Side-chain changes in a nanobody designed against a YafQ family toxin

The target was a bacterial YafQ family toxin from a type II toxin-antitoxin system.

Target sequence: MRKVKSGSQFRKDLKRYKNDTTKLEKLYDIVGFLERCEDIPKEFKPHMLSGNYAGHMECHVENDFLLIWIDDEVVKLVRLGSHSELFGKKKKR

Starting nanobody, numbered sequentially along its chain: EVQLVESGGGVVQPGGSLRLSCAASGFVFLIAYMEWVRQAPGKGPEWVSSISGNSGRILYADSVKGRFTISRDNSKNTLYLQMNSLRPEDTALYYCARGYPRRRRGSILGIDYSSQGTLVTVSS

Folding the sequences together gives this model.
């Protein structure tokens, strides 16, 4: 197992979802895979980002609920949110 | 590393009350599914209660429903168990644990116990 750390912006992002039990449970499942060094199931579409987020990983906890992390000896949780919250409204994918 | 430290146990008469606390560190407590487990002398572990990160999903074993209340304070990284109307059969070593959402059950693997737990003794 490896340590999981959260950054300050991730913790701010997380507070926006504090009342969404389903999203938080799905997030907990994915963080669990990372902690145990297990592959995230393919339905969550894990992939590496490029550009401004080079060296970061992303997956779709839900269709429009994204987790961004750095995949290192320590898992660093970086961002959490919708496409528009993380990338702005003009970066829909 | 994950650390869980239980406290609040003691000796109480039948019908009495106790409040257990569990201080957590080393993980993102806010999103973690947390559980209470107990082990009576000579018996295997028994799941007591579970609570989701935001307290939106709470479950109890039939044996404690209506008497026990699980809660959490995410600002203090602390899990609680309020135990009312205690009975001799509630006597056990009580552990807090980090668990999985109930939809992924079938195992208690990955549950972290404190080395000591907190002893609750209910007797006259």
């Amino acid at each position: 197992m490896r340590k999981v750390k959260s950054g300050s912006q991730f913790r701010k992002d997380l507070k926006r979802y504090k009342n969404d039990t389903t999203k938080l449970e799905k997030l907990y499942d994915i963080v669990g895979f990372l902690e145990r060094c297990e592959d995230i199931p393919k339905e969550f579409k894990p992939h590496m980002l490029s550009g401004n987020y080079a060296g970061h990983m992303e997956c779709h906890v839900e269709n429009d609920f994204l987790l961004i992390w750095i995949d290192d000896e320590v898992v660093k949780l970086v961002r959490l949110g919708s496409h528009s919250e993380l990338f702005g409204k003009k970066k829909k994918r | 590393e994950v650390q869980l430290v239980e406290s609040g146990g003691g000796v109480v008469q039948p019908g009495g009350s106790l409040r257990l606390s569990c201080a957590a560190s080393g993980f993102v407590f806010l999103i973690a599914y947390m559980e209470w487990v107990r082990q009576a002398p000579g018996k295997g572990p028994e799941w007591v209660s579970s609570i989701s990160g935001n307290s939106g999903r709470i479950l109890y074993a039939d044996s404690v429903k209506g008497r026990f209340t699980i809660s959490r304070d995410n600002s203090k990284n602390t899990l609680y168990l309020q135990m009312n109307s205690l009975r001799p059969e509630d006597t056990a070593l009580y552990y807090c644990a980090r668990g999985y959402p109930r939809r992924r059950r079938g195992s208690i693997l990955g549950i972290d116990y404190s080395s000591q737990g907190t002893l609750v003794t209910v007797s006259s």

Every structure and every effect on binding described here was inferred by computation, and none was measured.

The first mutant put asparagine in place of the nanobody's Ser52, and it ranked about level with the starting design. Both side chains only grazed the target's Thr21 and Glu25, which suggests that the exchange had little to act on. A salt bridge from the binder's Arg103 to that glutamate disappeared at no evident cost. The starting design remained the current lead.

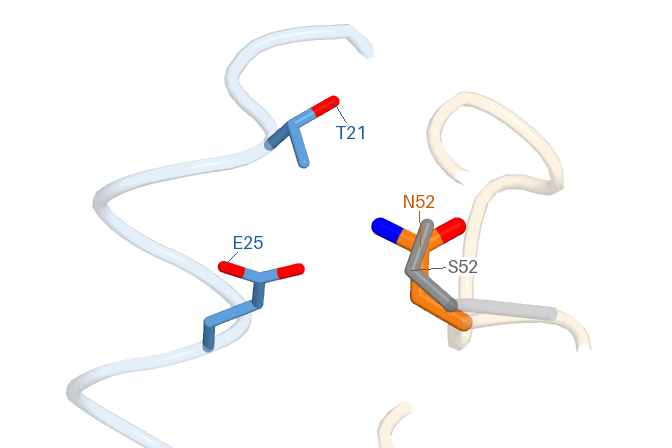
Asparagine in place of Ser52 near the target's Thr21 and Glu25, with the old side chain gray, the new one orange and target residues blue. Dashes in these pictures mark polar contacts in a single prediction; the text goes by what most predictions agree on, which may be fewer bonds.

With tryptophan in place of Ala32 and phenylalanine in place of Tyr33, predicted affinity decreased sharply. Both original residues had rested against the target's Tyr28, and the mutant could not be placed reliably on the toxin. Tryptophan may have been too large for a space that held a methyl group, but the loss of the tyrosine hydroxyl could also have contributed.

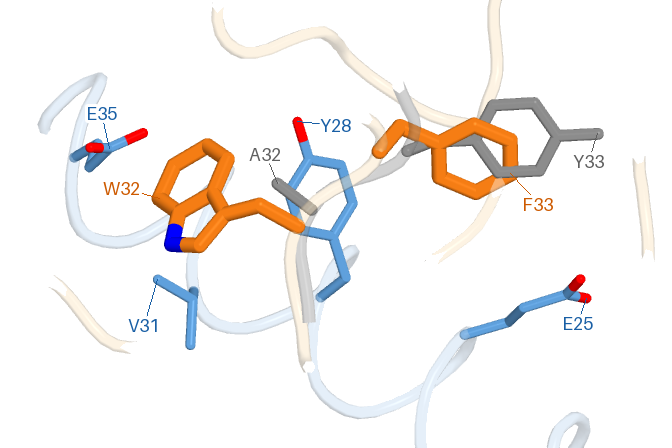
Tryptophan in place of Ala32 and phenylalanine in place of Tyr33, with the target's Glu25, Tyr28, Val31 and Glu35.

Asparagine in place of Arg98 came out far behind in the prediction. The arginine had formed a salt bridge with the target's Glu35, and without it no dependable complex emerged. Asparagine is short and neutral, so the likely reading is that this site needed the reach and positive charge of arginine.

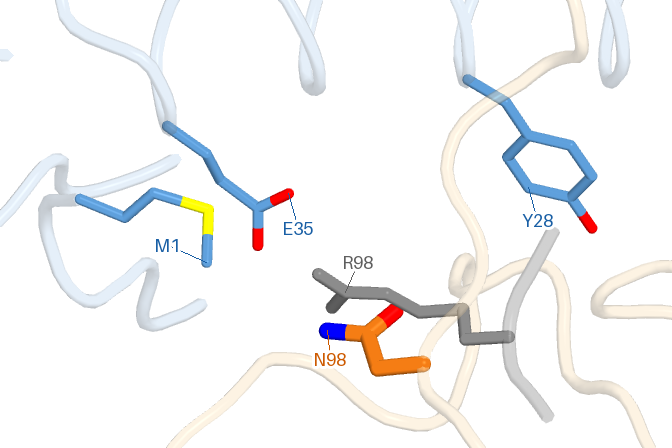
Asparagine in place of Arg98, with the target's Met1, Tyr28 and Glu35.

A mutant with asparagine in place of Gly56 ranked lower than the current lead. The glycine had just brushed the target's Thr21, and the mutant's position on the toxin was uncertain, so the contacts explained little. Glycine permits backbone angles that other residues adopt less easily, and this loop may have relied on that freedom.

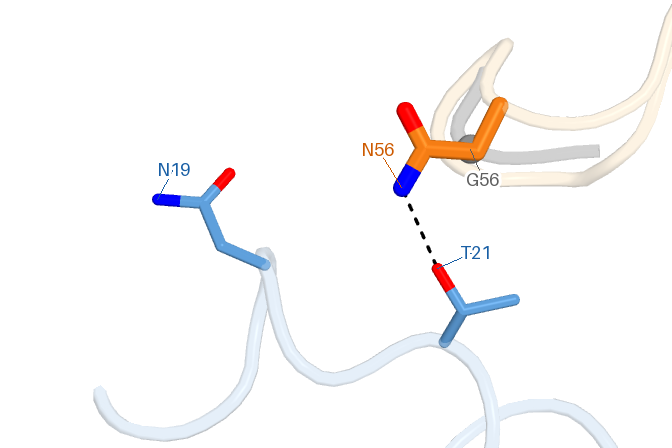
Asparagine in place of Gly56, near the target's Asn19 and Thr21.

With valine in place of Gly99, predicted affinity increased. The backbone at this position kept its hydrogen bond to the target's Tyr28, while the binder's neighboring Tyr100 gained contact with the target's Tyr28 and Gly32. A branched side chain restricts the backbone, so valine may have steadied the loop against that helix. The gain came even though the binder's Arg103 left the target's Glu25 and approached its like-charged Arg36. This mutant became the current lead.

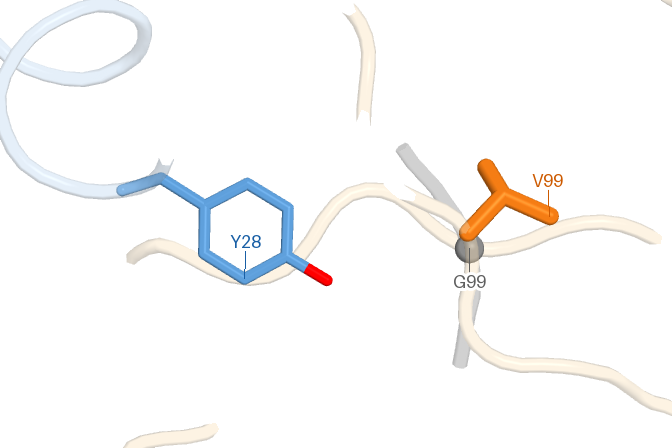
Valine in place of Gly99, beside the target's Tyr28.

On that background, tryptophan in place of Ile31 together with phenylalanine in place of Pro101 ranked far lower. The isoleucine had nestled among the target's Leu14, Leu27, Tyr28 and Val31, whereas the proline had no consistent partner in the current lead. The mutant yielded no trustworthy arrangement. Crowding of the hydrophobic patch and loss of proline's stiffness were both plausible causes.

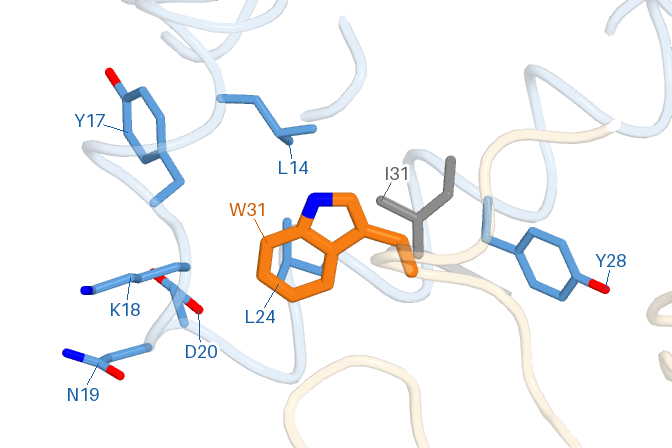
Tryptophan in place of Ile31, with the mutant laid onto the earlier design's pose near the target's Leu14, Leu24 and Tyr28.

Leucine in place of Tyr33, combined with lysine in place of Arg57, left predicted affinity essentially unchanged. Leucine lay against the target's Tyr28 as the tyrosine had. Lysine preserved the salt bridge to the target's Glu25 but no longer touched its Thr21, and the binder's Arg103 lost contact with the target's Arg36 and Glu38. Keeping a hydrophobic surface and a positive charge apparently sufficed. Neither mutation was carried forward.

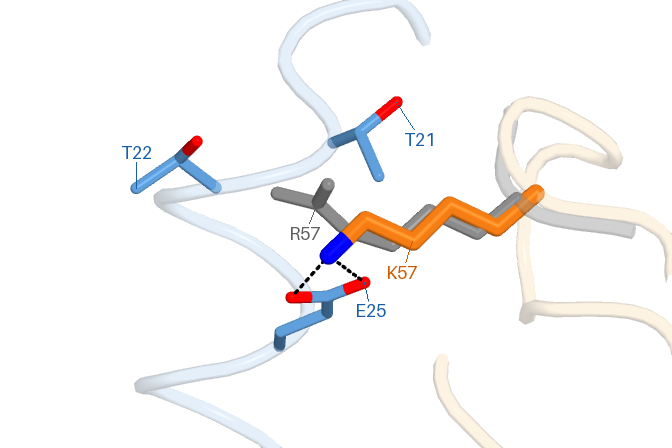
Lysine in place of Arg57, with the target's Thr21, Thr22 and Glu25.

The mutant carrying arginine in place of Ser52 and asparagine in place of Arg102 came out behind in the prediction. The new arginine made a salt bridge with the target's Glu25, but position 102 gave up its contact with the target's Asp29. The binder's Asn54 also lost its close fit against the target's Thr21 and Leu24. The added charge pair seemingly did not repay these losses, though neither mutation could be blamed alone.

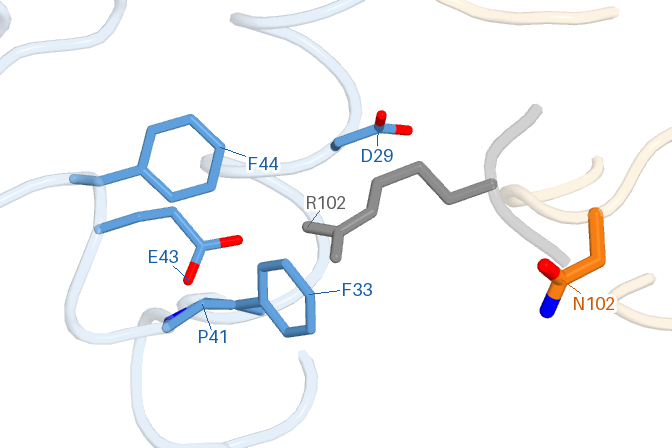
Asparagine in place of Arg102, with target residues including Asp29, Phe33 and Glu43.

Isoleucine in place of Val28 and leucine in place of Ile31 together ranked higher. The valine had made no lasting contact, while the larger isoleucine just reached the target's Val4, Ser6 and Leu77. At position 31, leucine kept the target's Leu27 and Tyr28 and traded its Leu14 and Val31 for Leu24. Either modest change in shape might have improved the hydrophobic fit, and both passed into the current lead.

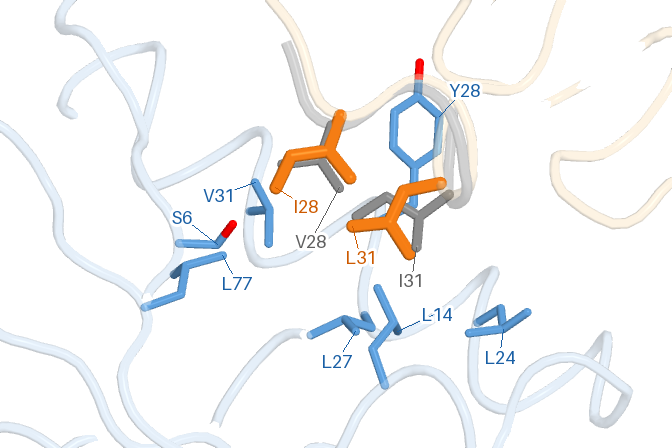
Isoleucine in place of Val28 and leucine in place of Ile31, with target residues including Ser6, Leu24, Leu27, Tyr28 and Leu77.

Next came lysine in place of Arg57 and glycine in place of Val99, and predicted affinity decreased greatly. The salt bridge to the target's Glu25 and the backbone hydrogen bond to its Tyr28 both survived. However, the binder's Tyr100 let go of the target's Gly32 and Glu35, and the binder's Tyr113 left the target's Met1. Since valine had outranked glycine before, and the lysine had been tolerated in another pairing, position 99 was the likelier cause.

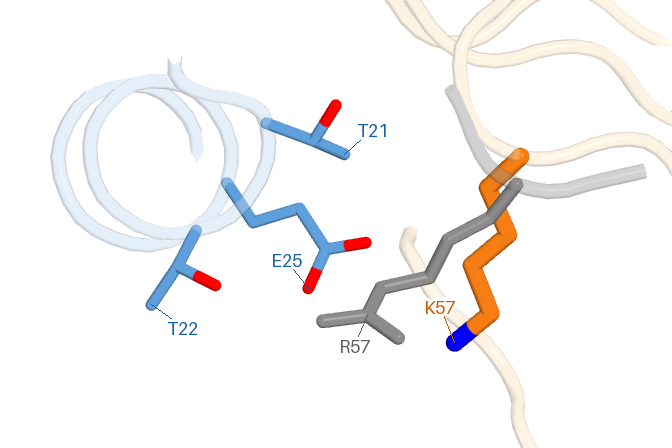
Lysine in place of Arg57, near the target's Thr21, Thr22 and Glu25.

Asparagine in place of Tyr100 ranked lower. The tyrosine had lain across the target's Tyr28 and Gly32 and hydrogen-bonded to its Glu35, whereas asparagine merely skimmed the target's Arg36. A glycine in a helix leaves a shallow, open surface that suits a flat ring, and a small amide probably could not cover it.

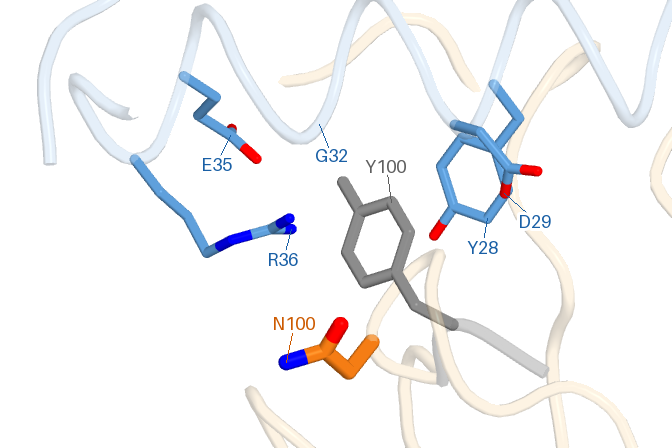
Asparagine in place of Tyr100, with the target's Tyr28, Asp29, Gly32, Glu35 and Arg36.

With alanine in place of Arg103 and leucine in place of Tyr113, the design came out behind in the prediction. The arginine had leaned on the target's Arg36, despite their like charges, and formed a salt bridge with its Glu38. The tyrosine had touched the target's Met1. Neither replacement found a regular partner, and new salt bridges from the binder's Arg102 and Asp112 to the target's Glu25 and Arg36, respectively, apparently fell short of compensating.

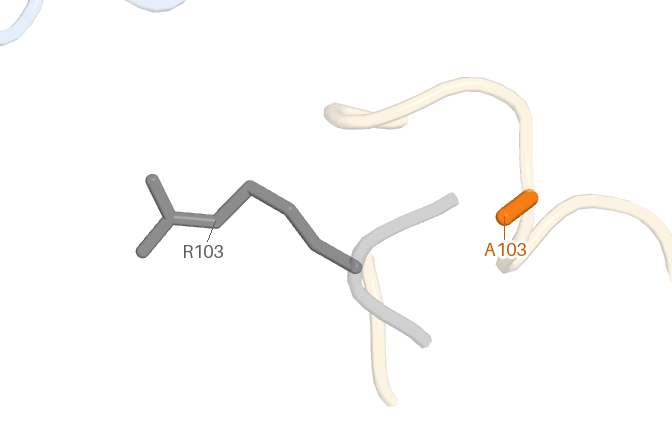
Alanine in place of Arg103, with the old binder laid onto the new pose and no target residue near enough to draw.

Glutamate in place of Leu30, along with tryptophan in place of Tyr100, came out ahead in the prediction. Glutamate stayed against the target's Leu14, and tryptophan covered its Tyr28 and Gly32 without the former hydrogen bond to Glu35. Some contacts elsewhere lapsed, including that of the binder's Leu31 with the target's Tyr28, so the contacts alone did not explain the gain. The broader ring may have helped, as may an acidic residue facing a lysine-rich target. Both mutations joined the current lead.

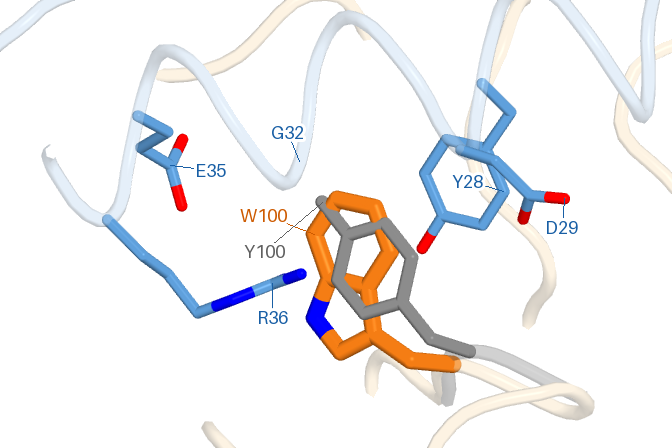
Tryptophan in place of Tyr100, with the target's Tyr28, Asp29, Gly32, Glu35 and Arg36.

When asparagine stood in place of Trp100, predicted affinity decreased steeply. Asparagine hydrogen-bonded to the target's Arg36 but abandoned its Tyr28 and Gly32. The surrounding loop also changed partners, with the binder's Arg103 losing its salt bridge to the target's Glu38 and the binder's Arg105 gaining one to the target's Asp29. Asparagine had now trailed both tyrosine and tryptophan, which pointed to a need for a large ring here.

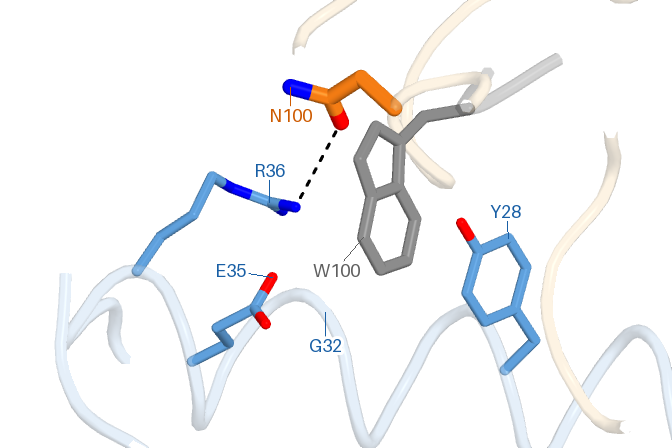
Asparagine in place of Trp100, with the target's Tyr28, Gly32, Glu35 and Arg36.

Serine in place of Ala32 ranked about the same as the current lead. Like alanine, it sat against the target's Tyr28, and the binder's Arg57 fitted more closely against the target's Glu25. The site seemed to accept a hydroxyl on a side chain this small. Alanine was retained.

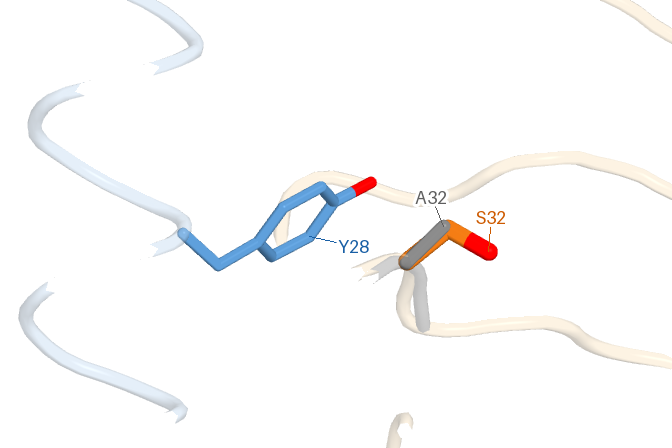
Serine in place of Ala32, beside the target's Tyr28.

Tyrosine in place of Arg57 and glutamine in place of Arg98 gave a mutant that ranked far lower. The arginines had formed salt bridges with the target's Glu25 and Glu35, respectively, and with neutral replacements the complex could not be modelled with confidence. Removing Arg98 alone had already been very costly, so the share belonging to position 57 remained unknown.

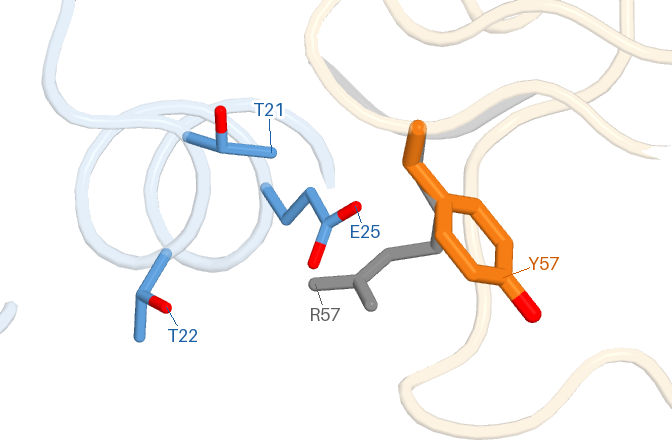
Tyrosine in place of Arg57, with the mutant laid onto the earlier design's pose near the target's Thr21, Thr22 and Glu25.

A mutant with methionine in place of Ala32 and serine in place of Tyr33 came out far behind in the prediction. In the current lead, both positions touched the target's Tyr28, and the tyrosine also lay against its Glu25 and hydrogen-bonded to it. The mutant had no well-defined placement. Extra bulk at position 32, lost hydrophobic surface at position 33, or both could have been responsible.

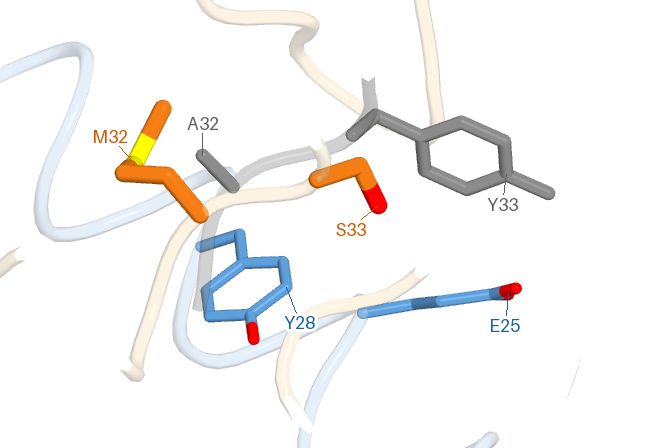
Methionine in place of Ala32 and serine in place of Tyr33, with the target's Glu25 and Tyr28.

With valine in place of Gly56, predicted affinity decreased by a wide margin. Both residues made only glancing contact with the target's Thr21, and the binder's Arg57 even gained contact with the target's Thr21 and Glu25, so the interface offered no clear explanation. Backbone strain would fit both mutations tried here, because valine tolerates glycine's unusual angles even less well than asparagine does.

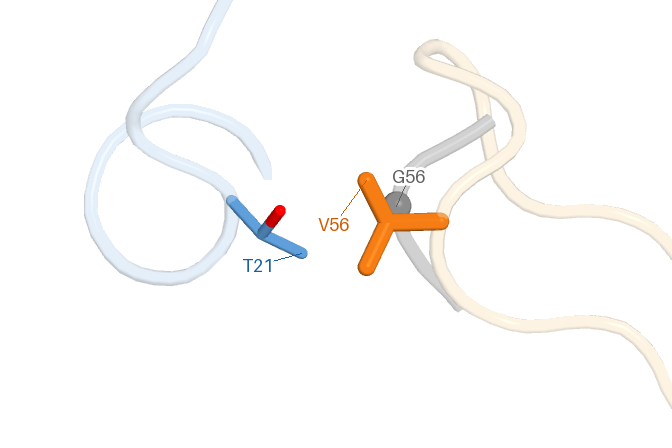
Valine in place of Gly56, near the target's Thr21.

The best design overall carried isoleucine in place of Val28, glutamate in place of Leu30, leucine in place of Ile31, valine in place of Gly99 and tryptophan in place of Tyr100. It ranked far higher than the starting design, and its interface was predicted with confidence.

Final nanobody: EVQLVESGGGVVQPGGSLRLSCAASGFIFELAYMEWVRQAPGKGPEWVSSISGNSGRILYADSVKGRFTISRDNSKNTLYLQMNSLRPEDTALYYCARVWPRRRRGSILGIDYSSQGTLVTVSS

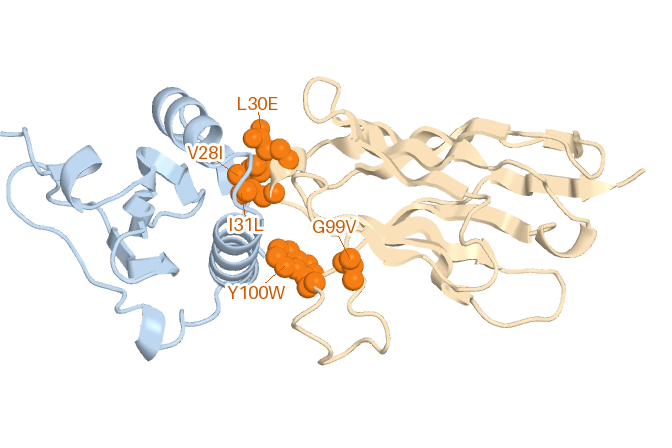
The whole final complex, with the target pale blue, the binder pale orange and the side chains that differ from the start as orange spheres.

Taken together, the predictions favored a binder that fitted closely around the target's Tyr28 and the helix bearing it. That meant a large aromatic residue at binder position 100, lying over the target's Tyr28 and Gly32, and valine rather than glycine at 99. A small residue suited binder position 32, and tyrosine suited 33, where leucine was also tolerated in one pairing. Aliphatic side chains at binder positions 28 and 31, favored as a pair, met the target's Val4, Leu14 and Leu27. The separate value of the binder's Glu30 was never established.

Around that core, the predictions favored positive charges facing the target's acidic residues, most clearly the binder's Arg98 opposite Glu35. The best design also paired its arginines at 57, 102 and 103 with the target's Glu25, Asp29 and Glu38, and its Asn54, which was never varied, hydrogen-bonded to the target's Lys18 backbone and Thr21. The predictions argued against neutralizing the binder's Arg98, shrinking its position 100 to a small polar residue, or replacing its Gly56. Added bulk at binder positions 31 and 32 also looked unfavorable, although that evidence came only from paired mutations.